# Nanobody design against a DUF2470 domain-containing protein

The surface covered by the nanobody in this study was largely helical and mixed hydrophobic with charged side chains. It belonged to a DUF2470 domain-containing protein from an Actinomycetes bacterium. All structures and binding outcomes here were predictions, with no measurements behind them.

Target sequence: MALDPTDVRGVCDYMNDPSMTDHMRFIAEKLAGAELESTVLLVDITESTGAFTIEKNGKTREVSIPWTFPVTNRKDMKSALFALLDKALLG

Starting nanobody: DVQLVESGGGLVQAGGSLRLSCAASGFTYNTVYEYWGRQAPGKGREWVSFIQVKNGRTAYASSVKGRFTISRDNAKNTLYLQMNNLKPEDTALYYCAKLDVDDDGDYSVSWGQGTQVTVSS

Residues were numbered sequentially along each chain, not by an antibody scheme. All replacements were in the nanobody, and their contact partners were in the target.

1. The first round combined Q52→R in CDR2 with S108→F in CDR3. The starting nanobody had no reliable pose from which to read contacts. Predicted binding was far stronger, and the variant became the current lead. R52 formed a salt bridge with target D86, whereas F108 found no lasting partner, suggesting that charge pairing helped, although neither replacement was tested alone.

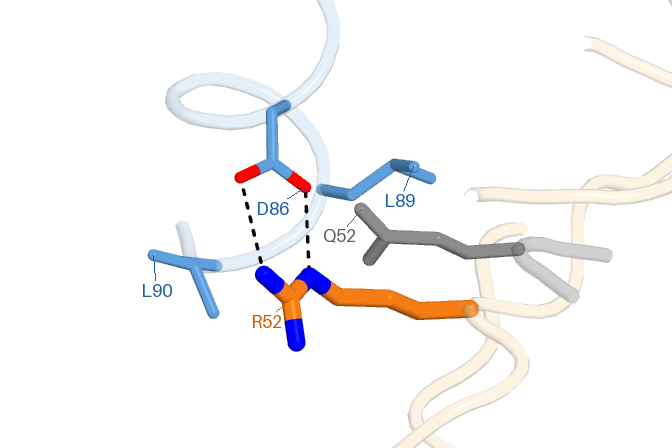
Q52→R is shown near target D86, L89 and L90, with the old side chain gray, the new one orange and target residues blue. In every panel, a dashed line is a polar contact in that particular model; the discussion ignores those that don't recur across predictions.

2. Next came Y35→Q in CDR1, with F50→V, R52→K and Y107→M. Y35 had hydrogen-bonded to target D22 and H23, F50 had touched F26, L85 and L89, R52 had paired with D86, and Y107 had contacted K78, S79 and F82. Computed binding went down sharply. The pose shifted, and although K52 still paired with D86, Q35 reached only H23, V50 only L90, and M107 moved toward M20. Losing three aromatic rings probably left the hydrophobic surface poorly covered.

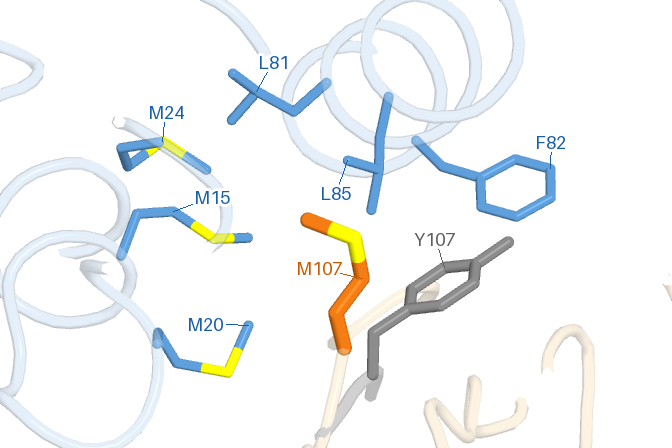
Y107→M is shown near target M15, M20 and F82, with the old binder laid onto the new pose.

3. Y35→R and F50→W altered the tyrosine beside target D22 and H23 and the phenylalanine against F26, L85 and L89. The pair underperformed the current lead in silico. R35 formed a salt bridge with D22 but left H23, which W50 now touched. Nanobody framework residue R45 lost its hydrogen bond to target S19. The new charge pair apparently did not repay the losses.

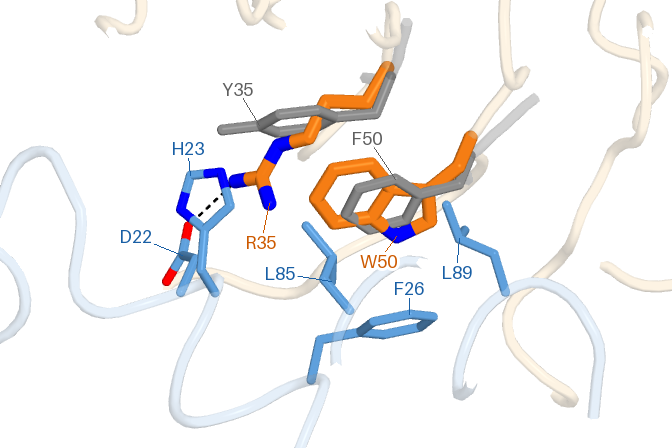
F50→W and Y35→R are shown with target D22, H23, F26, L85 and L89.

4. This round tried Y35→H, R52→M, R57→E and V109→W. On the target, Y35 had contacted D22 and H23, R52 had met D86, R57 had held L90, and V109 had touched H23 and F82. The set was predicted to be severely damaging, and no dependable pose emerged. Removing two positive charges and adding a negative one near acidic D86 may have contributed.

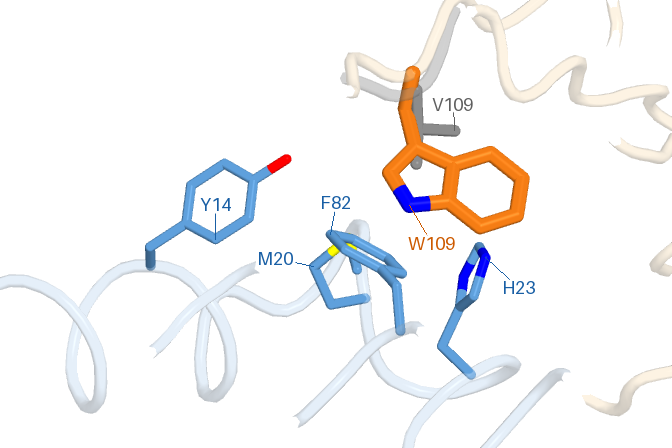
V109→W is shown near target Y14, M20, H23 and F82, with the variant laid onto the earlier design's pose.

5. F50→W was combined with L99→I, G105→L and V109→S. F50 had rested on target F26, L85 and L89, L99 on F82, and V109 on H23 and F82, while G105 had no regular partner. The combination was predicted to stabilize the complex, and all four replacements were carried forward. In a shifted pose, W50 added H23 and L90, I99 added H23, and L105 grazed K78 and S79. S109 touched M20 and hydrogen-bonded to the S19 backbone. Broader coverage plausibly explained the gain.

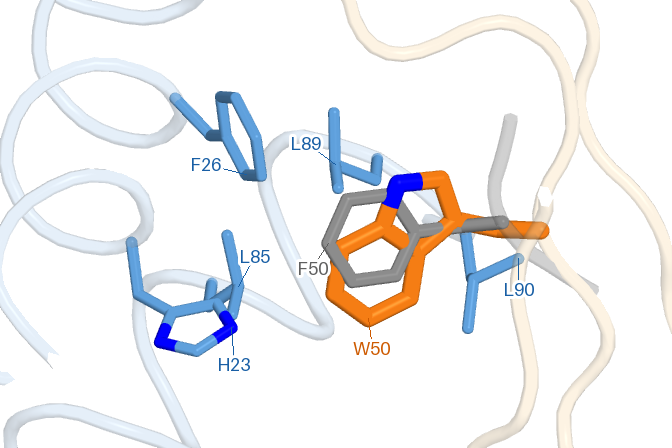
F50→W is shown with target H23, F26, L85, L89 and L90.

6. W50→F and S109→F revisited two of those positions. W50 had spanned target H23, F26, L85, L89 and L90, and S109 had contacted S19 and M20. Computed binding went up, making this the current lead. F50 kept the three leucines, while F109 lay against S19, M20 and H23. A ring at 109 may have covered H23 well enough to make the bulkier tryptophan unnecessary.

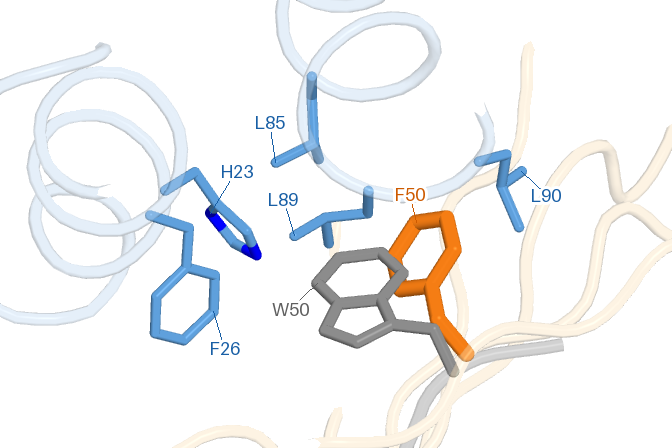
W50→F is shown with target H23, F26, L85, L89 and L90.

7. Y29→F and F108→Y removed one hydroxyl group and added another. Y29 had no persistent contact, and F108 had only brushed target Y14. The pair was predicted to be tolerated, with little change, and was not kept. F29 remained without a partner and Y108 still brushed Y14, so both positions probably lay outside the interface core.

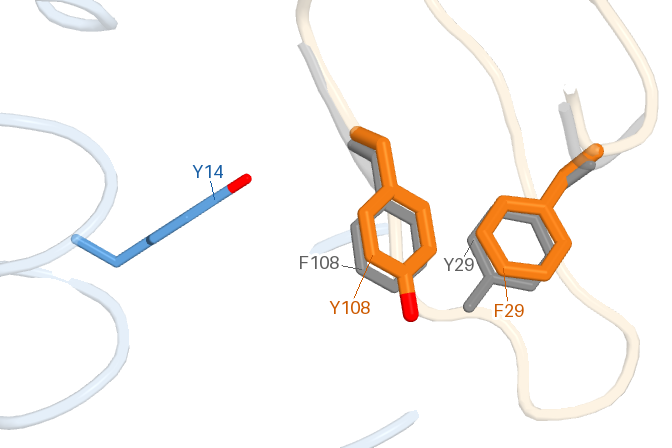
F108→Y and Y29→F are shown with target Y14.

8. I99→M and F109→L changed the side chains resting on target F82 and on S19, M20 and H23, respectively. Predicted binding was much weaker. M99 retained F82, but L109 kept only M20. Leucine perhaps could not reproduce the broad face of an aromatic ring, though the flexible methionine may also have carried a cost.

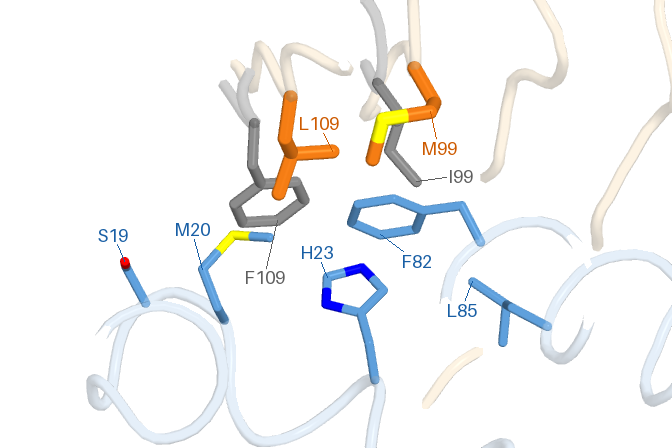
F109→L and I99→M are shown with target S19, M20, H23, F82 and L85.

9. Y35→I, I99→L, D104→I and Y107→V came together. Y35 had contacted target H23 and F26, I99 had touched F82, D104 had paired with K75, and Y107 had met Y14, K78, S79 and F82. The set was predicted to destabilize the complex greatly. I35 merely skimmed F26, L99 moved to L85, V107 moved to M20, and I104 made a backbone hydrogen bond to K78. The loss of two rings and a salt bridge offered a likely explanation.

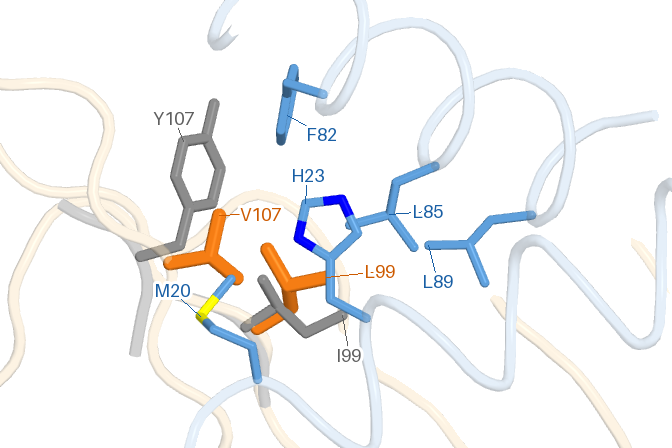
Y107→V and I99→L are shown near target M20, F82 and L85, with the old binder laid onto the new pose.

10. L105→G and F109→Q replaced the leucine on target K75 and the ring over S19, M20 and H23. In silico, the variant underperformed by a wide margin. Both new residues made only glancing contacts, and nanobody Y35 lost its hold on target H23. Reduced nonpolar packing probably loosened the interface.

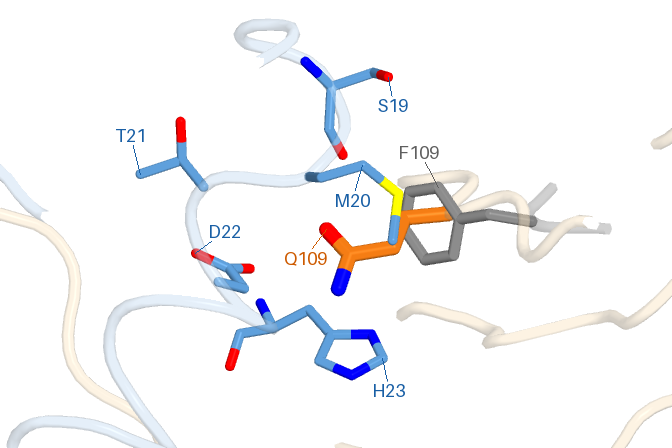
F109→Q is shown with target S19, M20, T21, D22 and H23.

11. R57→L accompanied F108→Y. R57 had lain against target L90 and hydrogen-bonded to its backbone, while F108 had grazed Y14. Computed binding went down steeply. L57 still touched L90 but lacked the hydrogen bond, and Y108 had no stable contact. Since F108→Y had been tolerated in round 7, losing the arginine was the likelier cause.

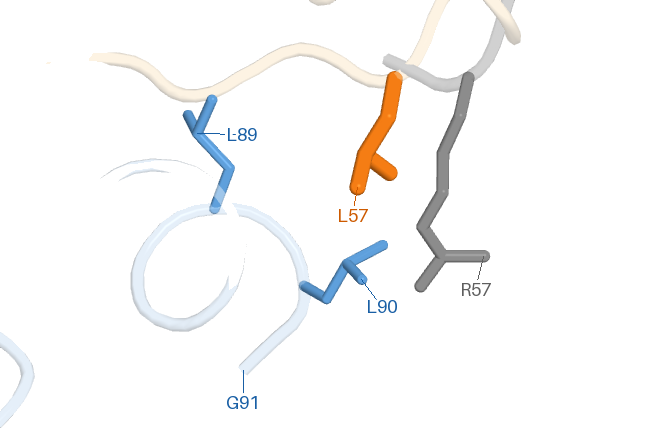
R57→L is shown with target L89, L90 and G91.

12. This round introduced A59→V, I99→W, D106→Q and F109→L. A59 had brushed target L89 and L90, I99 had touched F82, D106 had paired with R74, and F109 had covered S19, M20 and H23. Predicted binding was far weaker, and the nanobody could not be placed reliably. Crowding at 99, the lost charge at 106 and the smaller side chain at 109 were all possible causes.

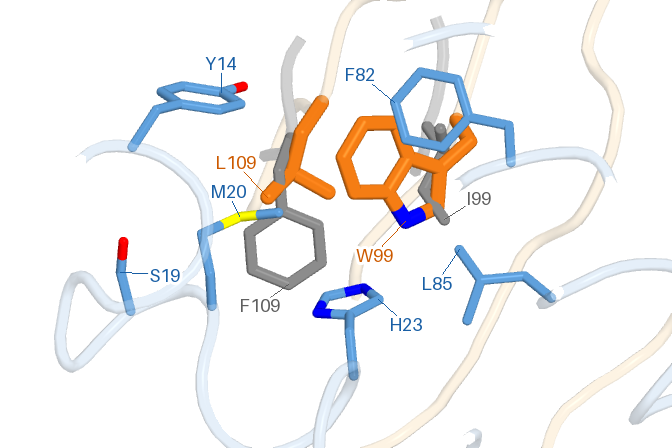
I99→W and F109→L are shown with target S19, M20, H23 and F82.

13. Y35→I was joined by L105→W, Y107→F and F109→Y. Y35 had met target H23 and F26, L105 had touched K75, Y107 had contacted Y14, K78, S79 and F82, and F109 had covered S19, M20 and H23. The replacements were predicted to be highly damaging. W105 spread across K75, K78, S79 and F82, F107 moved toward M20, and Y109 hydrogen-bonded to H23. However, I35 had no steady partner, and nanobody R45 lost contacts with target P18, D22 and R25. These losses apparently outweighed the new packing.

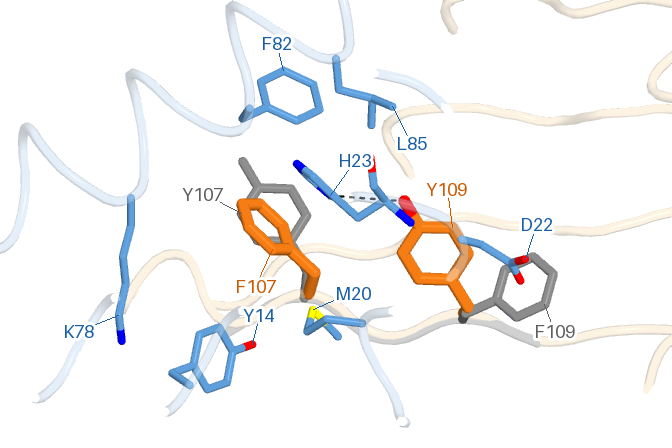
Y107→F and F109→Y are shown near target Y14, M20, H23 and F82, with the old binder laid onto the new pose.

14. L105→G returned with F109→H, again changing the partners of target K75 and of S19, M20 and H23. The pair was predicted to destabilize the complex severely, and it yielded no trustworthy pose. As in round 10, a flexible glycine together with a more polar residue at 109 may have unsettled CDR3.

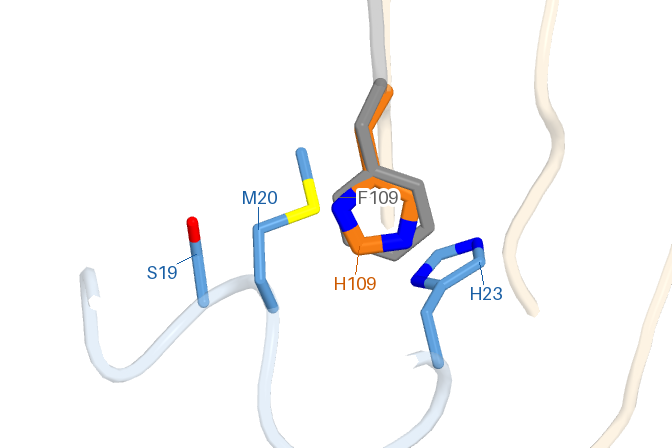
F109→H is shown with target S19, M20 and H23.

15. F50→Y and Y107→K changed the rings lying on target L85, L89 and L90 and on K78, S79 and F82. Computed binding went far down, leaving no credible pose to inspect. A hydroxyl among leucines, or a positive charge beside target K78, could have been unfavorable.

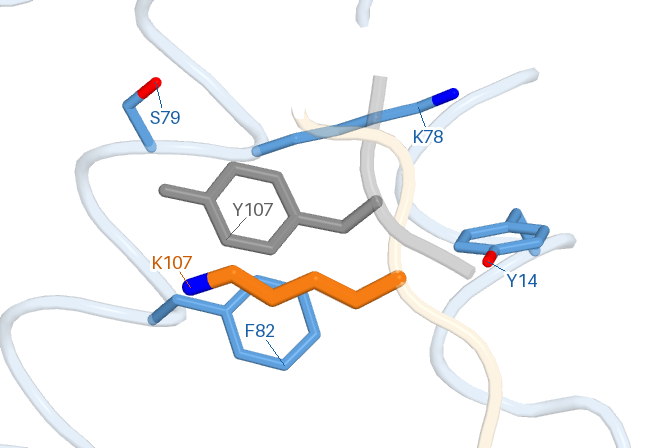
Y107→K is shown with target Y14, K78, S79 and F82.

16. Y33→N, Y35→I, I99→R and F109→R were tried together. Y33 had contacted target D86 and L90, Y35 had met H23 and F26, I99 had touched F82, and F109 had covered S19, M20 and H23. The variant greatly underperformed in silico, and its placement was uncertain. Removing rings while putting charges against hydrophobic surface was a plausible reason.

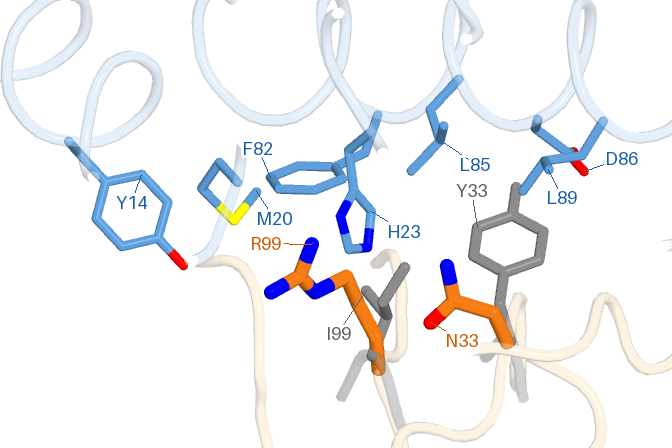
I99→R and Y33→N are shown with target H23, F82, L85, D86 and L89.

The best design overall came from round 6, with predicted binding far stronger than at the start. It carried Q52→R, L99→I, G105→L, S108→F and V109→F.

Final nanobody: DVQLVESGGGLVQAGGSLRLSCAASGFTYNTVYEYWGRQAPGKGREWVSFIRVKNGRTAYASSVKGRFTISRDNAKNTLYLQMNNLKPEDTALYYCAKIDVDDDLDYFFSWGQGTQVTVSS

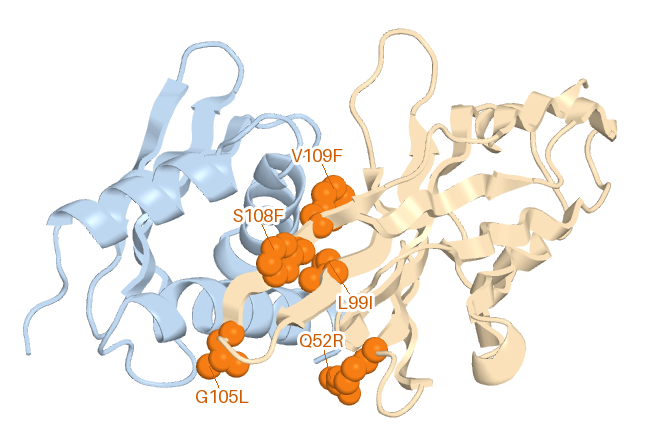
The whole final complex is shown with the target pale blue, the nanobody pale orange and the side chains that differ from the start as orange spheres.

The predictions favored a binder with an aromatic, hydrophobic center. Nanobody W47 and F50 covered target F26 and the neighboring leucines, I99 and Y107 met F82, and F109 spanned S19, M20 and H23. Nanobody Y33 and Y35 combined packing with hydrogen bonds to target D86 and H23, respectively. Complementary charges surrounded this center: nanobody R45 and R52 paired with target D22 and D86, and nanobody D104 and D106 with target K75 and R74. Nanobody R57 supplied a hydrogen bond to the backbone of target L90.

The predictions disfavored variants that gave up nanobody Y35, Y107 or F109, removed those charges, or put a long or bulky side chain at 99. Because replacements always came in groups, these preferences were better supported as a pattern than as rules for single positions.